# Minibinder variants against a Streptococcus mitis glycosyltransferase

The target was a glycosyltransferase from Streptococcus mitis, and the sequence used may represent one domain of it.

Target sequence: MFEEKKFQLRKEYHIPEDCLVVGQVSRLYEKQKNQSFCVKVFSEIVKKEPNSRLVFIGREDTSFLENVAKEYGVEDKVIFTGLTTNVEKMLNLLDVFFFPSHFEGLPIVLIEAQANGLPVVTANHLPDAKILDNYDNSLSLNDSLEDWADKILSFRDHRELDTEKVKQLIDENGYEIESATKQLEKLFNE

Starting sequence of the 64-residue minibinder: SPEALVMVARLAVQIHILEAEAQREVRGLARRGYDVTELKGLYLAEINRMRDEFDRVLRRYQNQ

Predicted complex (target, then binder):
Amino acid sequence: MFEEKKFQLRKEYHIPEDCLVVGQVSRLYEKQKNQSFCVKVFSEIVKKEPNSRLVFIGREDTSFLENVAKEYGVEDKVIFTGLTTNVEKMLNLLDVFFFPSHFEGLPIVLIEAQANGLPVVTANHLPDAKILDNYDNSLSLNDSLEDWADKILSFRDHRELDTEKVKQLIDENGYEIESATKQLEKLFNE
Amino acid sequence: SPEALVMVARLAVQIHILEAEAQREVRGLARRGYDVTELKGLYLAEINRMRDEFDRVLRRYQNQ
């Protein structure tokens, strides 16, 4: 069922069979999201896994990143999907969520990726959003491109498919609606 | 389904963010001597709206 949904969606985006797909959901904003770093790391991934794609799910101002992809020789393996209203479906495109931003508040997309069961590789200076065991924030932006590539490759086929386990872990990590509304109601009655 | 669970998680996080904003703003204005009764009501109404949506999405998840 999940595999069929993934297969149909990847077919729409012309992604080869048995392809490693890495990427992110975000607006294309280099100053914050560091997407050029994603392209550079992906060029190292391609050396080890030639049947791979980098997917950016977000807004279509792509010219800067297209030029970086050409510079690193991976322009025909980078896909820009454009704006989507269905993030929850589009996460099914990916095998590993790659999120090396320069700075973030609490990025909701990292919670969404984990709710999908998707492995996450992110940086150690960002707020810790870990819920699942397949979430890694051990790397620094100063670590080598190869270190990042190796970490991402290590999570291939590590999607968490047990949705009841995922739901339980989300609840245990304090994202329960009842808890938040009770805290607000307490404040309201003070 | 994984899609419904993503939607549930998004709503839960958004409600927690809204709760934190409400606490900060309500307490801040109350400390400055403003009447916060109407503001509290607006926050509660929005939280309840989001809770209703959460319940609808959660029922969809549980029925799959």
């Amino acid at each position: 069922m999940f595999e069929e949904k993934k297969f149909q969606l990847r077919k729409e985006y012309h992604i080869p069979e048995d392809c490693l797909v890495v990427g992110q959901v975000s607006r294309l904003y280099e100053k914050q999201k560091n997407q050029s770093f994603c392209v550079k790391v992906f060029s190292e991934i391609v050396k080890k896994e030639p049947n791979s794609r980098l997917v950016f799910i977000g807004r279509e101002d792509t010219s800067f990143l297209e030029n970086v992809a050409k510079e690193y020789g991976v322009e025909d393996k980078v896909i820009f999907t454009g704006l989507t209203t269905n993030v929850e479906k589009m996460l099914n495109l990916l095998d590993v969520f790659f999120f090396p931003s320069h700075f973030e508040g609490l990025p909701i997309v990292l919670i969404e990726a984990q709710a999908n069961g998707l492995p996450v590789v992110t940086a150690n200076h960002l707020p810790d959003a870990k819920i699942l065991d397949n979430y890694d924030n051990s790397l620094s932006l100063n670590d080598s491109l190869e270190d990042w590539a190796d970490k991402i490759l290590s999570f291939r086929d590590h999607r968490e498919l047990d949705t009841e386990k995922v739901k339980q872990l989300i609840d245990e990590n304090g994202y329960e609606i009842e808890s938040a509304t009770k805290q607000l109601e307490k404040l309201f009655n003070e | 389904s994984p899609e419904a669970l993503v939607m549930v998680a998004r709503l839960a996080v958004q409600i927690h963010i809204l709760e934190a904003e409400a606490q900060r703003e309500v307490r801040g204005l109350a400390r400055r001597g403003y009447d916060v009764t109407e503001l509290k009501g607006l926050y509660l109404a929005e939280i309840n709206r989001m809770r209703d949506e959460f319940d609808r999405v959660l029922r969809r998840y549980q029925n799959q």

The site was mostly helical. It included the target's acidic E88 and E112, a hydrophobic patch around I108, I111 and Y175, and a largely nonpolar stretch from I177 to F188. Binder helix 1 supplied most of the starting contacts, and helix 2 the rest.

All structures and binding effects described here were computed, not measured. Each variant was compared with the parent sequence, meaning the best design at that point.

## 1. E3K

Binder E3, in helix 1, lay against target E88 and K89 and hydrogen-bonded to N92. Under E3K, predicted affinity fell sharply, and the change was dropped. The variant could not be placed reliably on the target. Reversing the charge may have introduced repulsion from target K89 and cost the hydrogen bond.

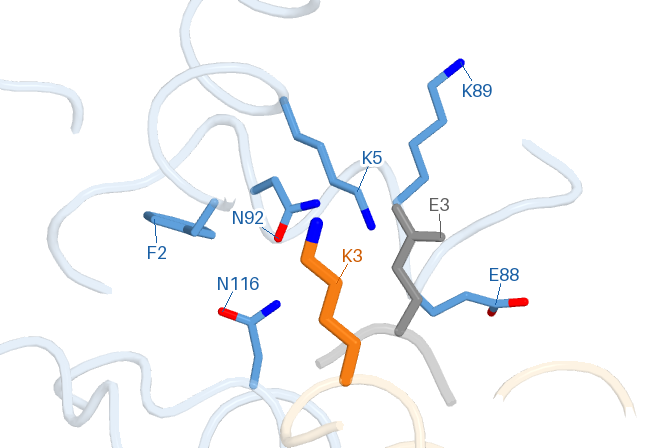
E3K laid onto the parent's pose near target E88, K89 and N92, with the old side chain gray, the new one orange and target residues blue. Only one of the repeated predictions is pictured each time, with dashes for its possible hydrogen bonds; the discussion ignores those that don't recur across predictions.

## 2. F54Y

Binder F54, in helix 2, rested on target I177. After F54Y, the binder was predicted to bind tighter, and this variant became the parent sequence. Y54 kept the contact, while binder R51 came against target T181. Tyrosine preserves the ring and adds a hydroxyl, which may suit a partly exposed position, although no new hydrogen bond to the target appeared.

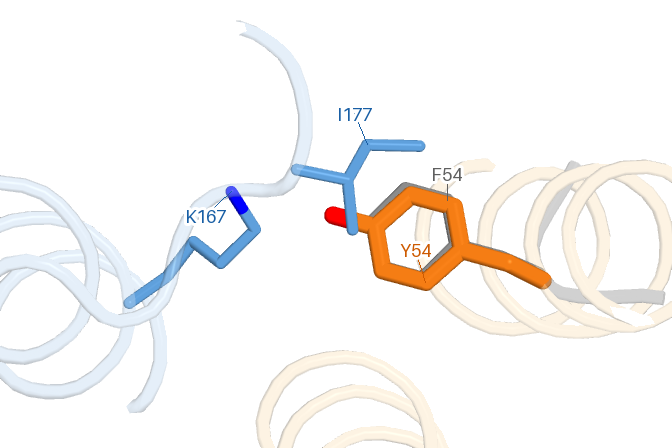
F54Y beside target K167 and I177.

## 3. L58F

Binder L58, in helix 2, only grazed target K167. The computed effect of L58F on binding was roughly neutral, so leucine stayed. F58 lay more fully against the lysine, and binder R51 exchanged its packing against target T181 for a hydrogen bond. More contact with a flexible lysine apparently offered little.

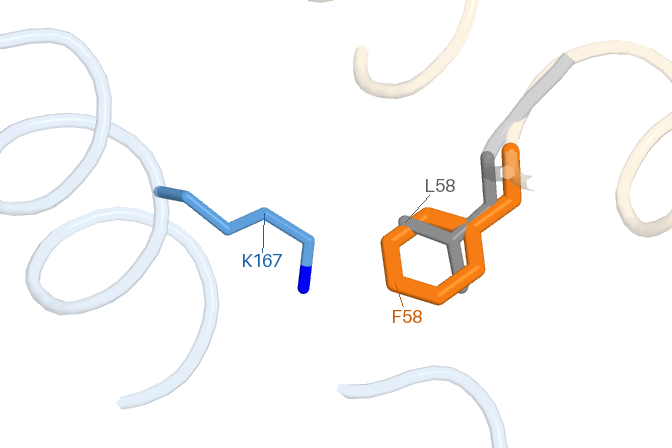
L58F beside target K167.

## 4. R10F

Binder R10, in helix 1, formed salt bridges with target E88 and E112 and also leaned on E112. Grafting R10F onto the parent sequence greatly loosened its predicted grip, and the change was discarded. No dependable binding pose emerged. A nonpolar ring would probably leave both carboxylates without a polar partner.

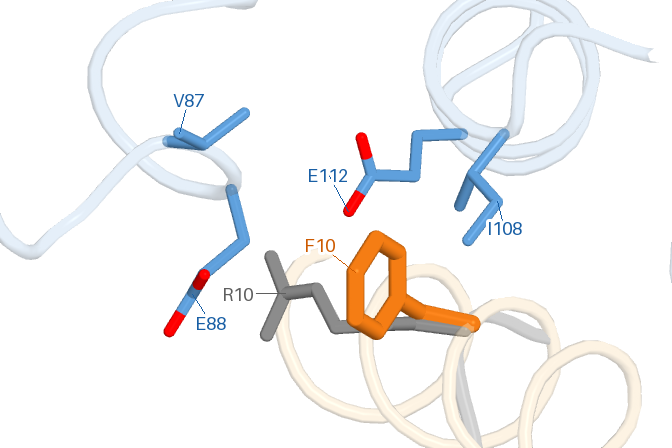
R10F laid onto the parent's pose near target E88 and E112.

## 5. R10K

Lysine next replaced the same binder arginine that bridged target E88 and E112. Under R10K, modelled affinity moved downward, and arginine was retained. K10 still touched target E112 but made neither salt bridge. Positive charge alone seemed insufficient, perhaps because lysine lacks the hydrogen-bonding geometry of arginine.

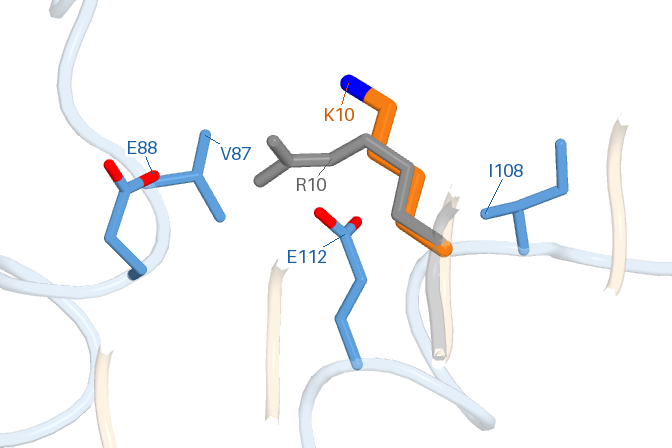
R10K with target V87, E88, I108 and E112.

## 6. I47F

In the parent sequence, binder I47 of helix 2 contacted target L184. After I47F, the binder was expected to bind tighter, and the change was carried forward with F54Y. F47 reached both T181 and L184 on the target. Binder Y43 also met target F188, while binder R51 lost its contact with T181. The larger ring probably covered this face of the target helix more fully.

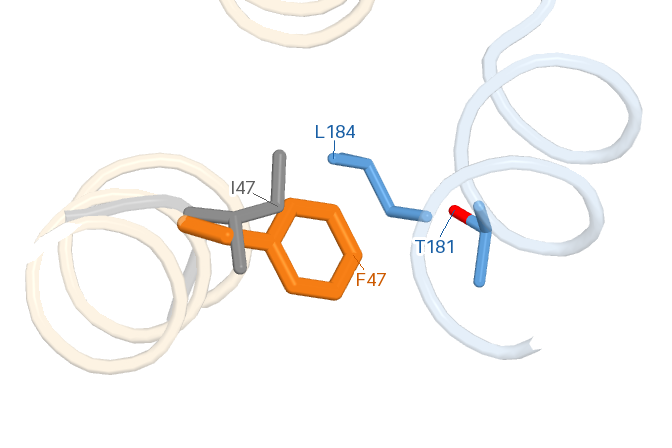
I47F beside target T181 and L184.

## 7. A12M and L44V

Binder A12, in helix 1, made only marginal contact with target Y175 and I177, and L44, in helix 2, sat against target F188. The predicted effect of A12M with L44V was a large reduction in binding, and neither was kept.

M12 contacted target I170, Y175 and E176, and V44 still reached F188. However, binder L5 lost target I170, and binder H16 lost its hydrogen bond to the backbone of target G174. Methionine may have crowded its neighbours, but the two changes were not tested separately.

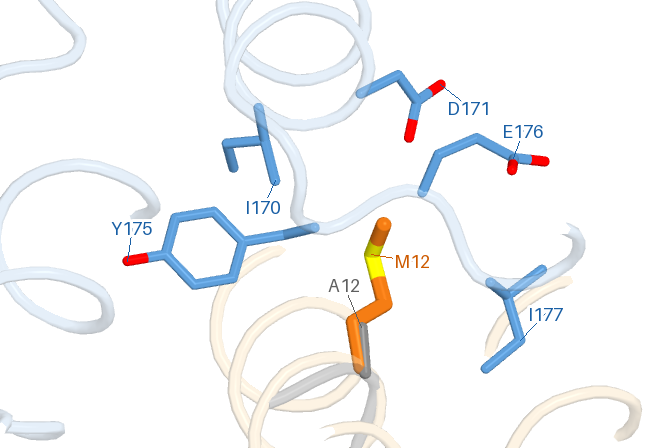
A12M among target I170, Y175, E176 and I177.

## 8. Y43I and Y54D

Two tyrosines of binder helix 2 were replaced: Y43, which touched target F188, and Y54, which touched target I177. Adding Y43I and Y54D weakened the modelled grip severely, so the parent sequence stood. The variant's placement was too uncertain to assign contacts. A carboxylate beside nonpolar target I177 could be costly, as could the loss of either ring.

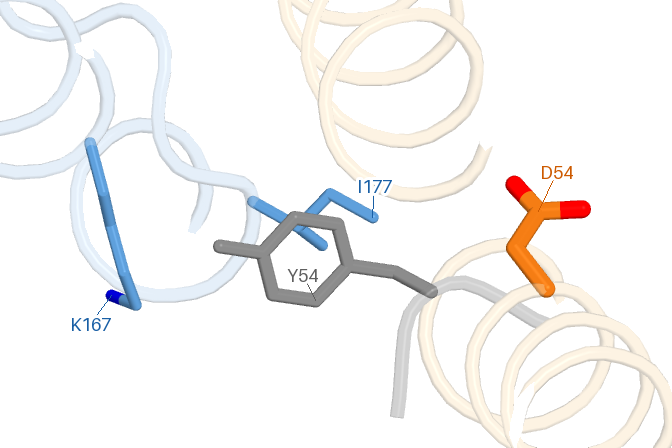
Y54D with target K167 and I177.

## 9. V6I

Binder V6, in helix 1, nestled among target E88, L91, E112, A115 and N116. Under V6I, predicted affinity hardly moved, and valine remained. I6 kept those contacts except L91, and binder E3 lost its hydrogen bond to target N92. The pocket seemed to accept an extra carbon without rewarding it.

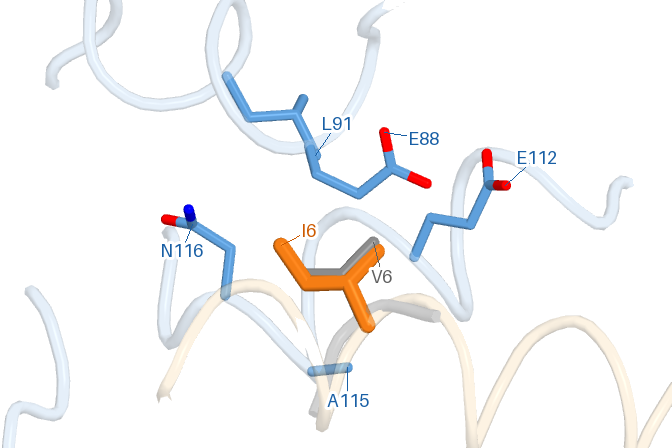
V6I among target E88, L91, E112, A115 and N116.

## 10. P2Y

Binder P2, at the start of helix 1, touched target T163. After P2Y, the binder was predicted to bind much as before, and the change was not adopted. Y2 contacted target F2, N116, R159 and T163 and hydrogen-bonded to the backbone of E160. The contacts did not explain why this wider footprint brought no benefit.

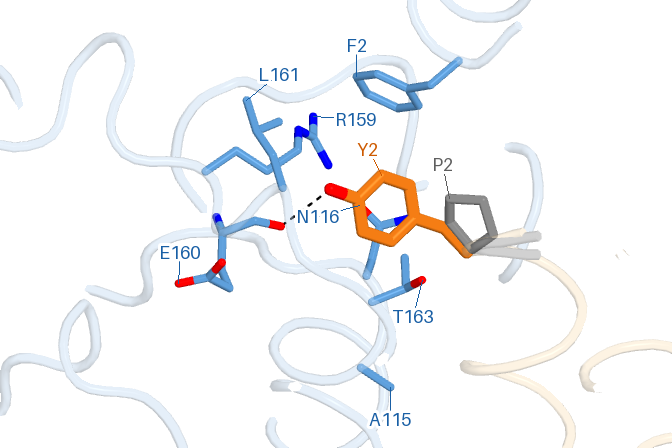
P2Y near target F2, N116, R159, E160 and T163.

## 11. V6N and V13E

In helix 1, binder V6 occupied the pocket by target L91 and A115, and binder V13 lay against target L106, I108, I111 and Y175. Judged against the parent sequence, the computed effect of V6N with V13E was a steep loss of binding, and both valines stayed. No reliable complex was obtained. Burying an amide or a carboxylate among hydrophobic groups probably carried a desolvation penalty, though each change's share was unknown.

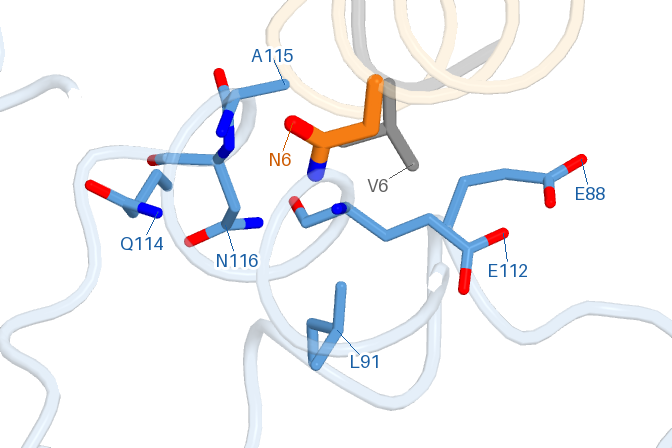
V6N laid onto the parent's pose near target L91, E112, A115 and N116.

## 12. I17F

Binder I17, in helix 1, contacted target L106 and I108. Grafting I17F onto the parent sequence left its predicted grip essentially unchanged, so isoleucine was kept. F17 met the same residues, suggesting that either hydrophobic side chain covered this patch adequately.

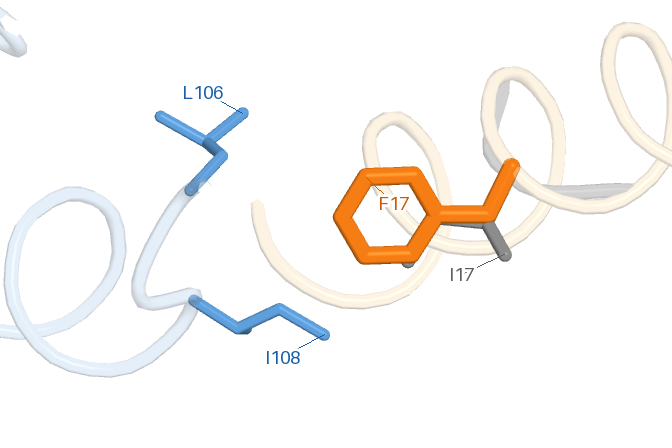
I17F beside target L106 and I108.

## 13. A12L and Y54H

Binder A12 lightly brushed target Y175 and I177, and binder Y54 also met I177. Under A12L with Y54H, modelled affinity dropped a long way, and the pair was rejected. L12 pressed against target Y175, E176 and I177, while H54 stayed on I177. These contacts did not account for the loss. Crowding at binder position 12 was plausible, as in the A12M variant, but so was a poorer fit of the smaller, more polar histidine.

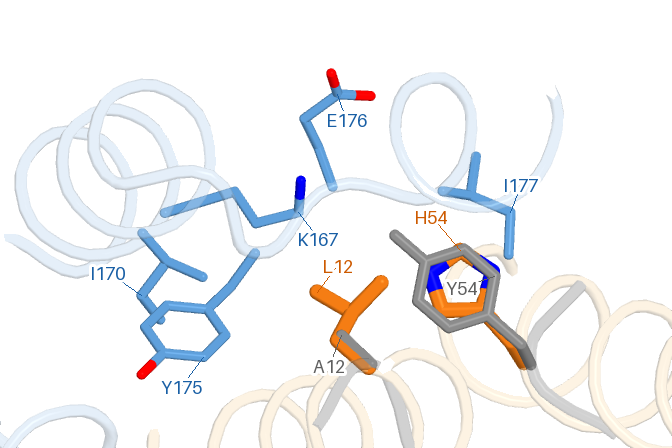
A12L and Y54H near target Y175, E176 and I177.

## 14. E19W and Y43V

Binder E19, in helix 1, lay across target A180, Q183 and L184, while binder Y43 touched target F188. After E19W and Y43V, the binder was expected to bind far more loosely, and neither was carried forward.

W19 contacted target Q183, L184 and L187 but not A180, and V43 merely skimmed L184. Binder H16 gained contact with target Y175, while binder Q23 lost its hydrogen bond to the backbone of target Q183. The bulk of tryptophan, the missing tyrosine ring or both may have been responsible.

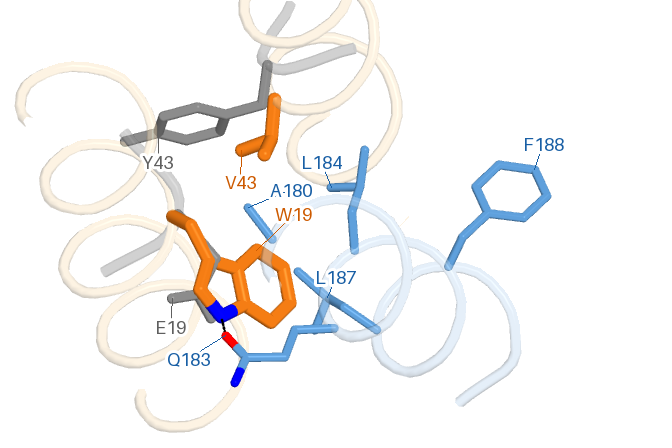
E19W and Y43V with target A180, Q183, L184, L187 and F188.

## 15. L44P

Binder L44 rested on target F188 from within helix 2. The predicted effect of L44P was a reduction in binding, and leucine stayed. P44 still touched F188, so the cost probably lay in the backbone: proline lacks the amide hydrogen needed for regular helical hydrogen bonding.

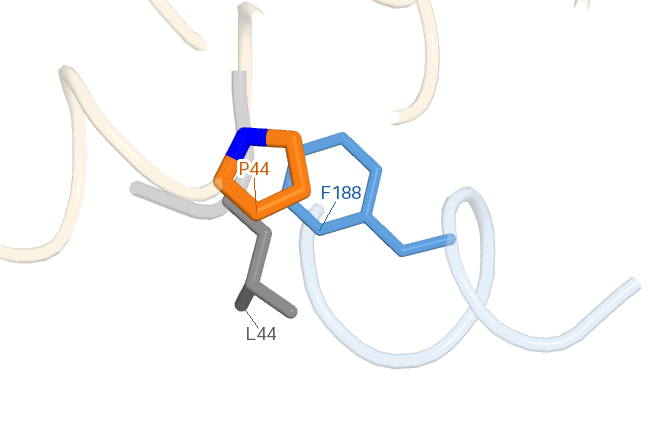
L44P beside target F188.

## 16. A9M and R10H

Binder A9, in helix 1, was just within reach of target I111, A115 and I170, and binder R10 paired with target E88 and E112. Introducing A9M and R10H loosened the computed grip, and the parent sequence was retained.

M9 lay against target I111, A115, I170 and Y175. H10 touched and hydrogen-bonded to target E112, without the salt bridges. Binder E3 gained a salt bridge to target K5, and binder Q23 lost target L187. Either crowding by methionine or the lost arginine interactions could have contributed, and this variant alone could not distinguish them.

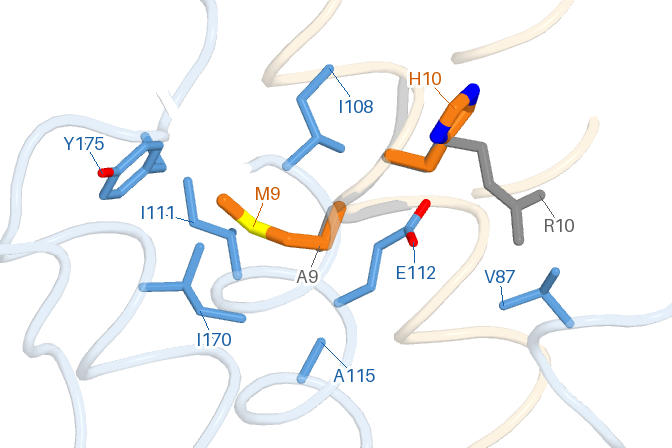
A9M and R10H near target I111, E112, A115, I170 and Y175.

## 17. E19V and Y61F

Binder E19 contacted target A180, Q183 and L184. Binder Y61, late in helix 2, leaned on target K167 and hydrogen-bonded to E164 and the backbone of T163. Under E19V with Y61F, predicted affinity moved upward, and both joined the parent sequence.

V19 kept the same partners, and F61 sat against target T163, E164 and K167 without the hydrogen bonds. Binder V8 and H16 gained contact with target K167 and Y175, respectively. Binder Q23 lost its links to target Q183 and L187, and binder Y43 lost target F188. Removing a charge beside target A180 and L184 may have helped, but neither change could be credited alone.

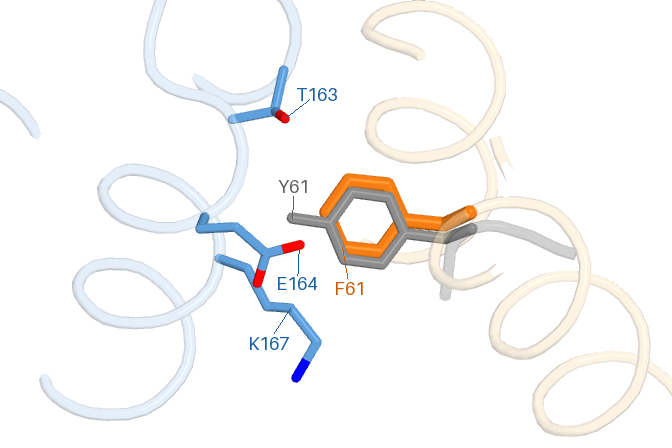
Y61F beside target T163, E164 and K167.

## 18. R10H

Binder R10, still salt-bridged to target E88 and E112, was now changed to histidine on its own. After R10H, the binder was predicted to bind about as before, and arginine stayed. H10 touched and hydrogen-bonded to target E112, and binder E3 again formed a salt bridge with target K5.

A direct polar bond to E112, which lysine had lacked, may therefore have mattered more than charge. The result also pointed to A9M as the likelier liability in variant 16, although the parent sequences differed.

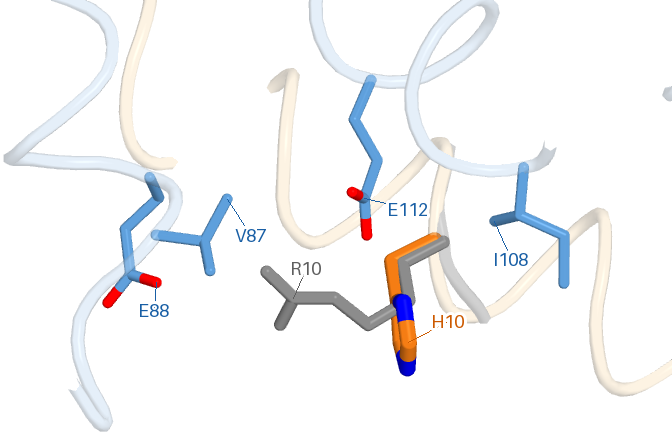
R10H with target V87, E88, I108 and E112.

## The final design

The best design was variant 17, carrying E19V, I47F, F54Y and Y61F. Its predicted binding was far better than that of the starting sequence.

Final sequence: SPEALVMVARLAVQIHILVAEAQREVRGLARRGYDVTELKGLYLAEFNRMRDEYDRVLRRFQNQ

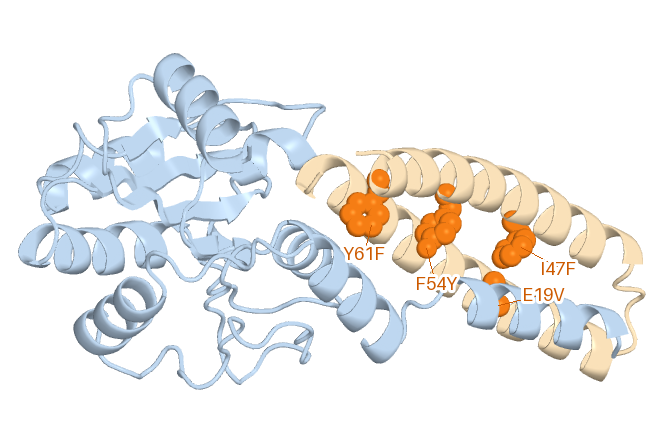
The final complex, with the target pale blue, the binder pale orange and side chains that differ from the start as orange spheres.

## What this target wants from a binder

On binder helix 1, the predictions favored glutamate at position 3, beside target K89 and N92, and a polar partner for target E112 at position 10, where arginine or histidine served. Compact hydrophobic residues suited position 6 by target L91 and A115, position 13 by I108, I111 and Y175, and position 19 by A180 and L184. On helix 2, they favored aromatic rings: F47 against target T181 and L184, and Y54 against I177. Binder F61, by target K167, was supported only together with V19.

The predictions argued against lysine at binder position 3, lysine or phenylalanine at 10, and proline at 44. Paired changes suggested, less firmly, avoiding larger residues at 9 and 12, polar ones at 6 and 13, tryptophan at 19, and loss of tyrosine to aliphatic residues at 43 or to aspartate or histidine at 54. Extra bulk at 2, 6, 17 and 58 was tolerated but brought no predicted gain.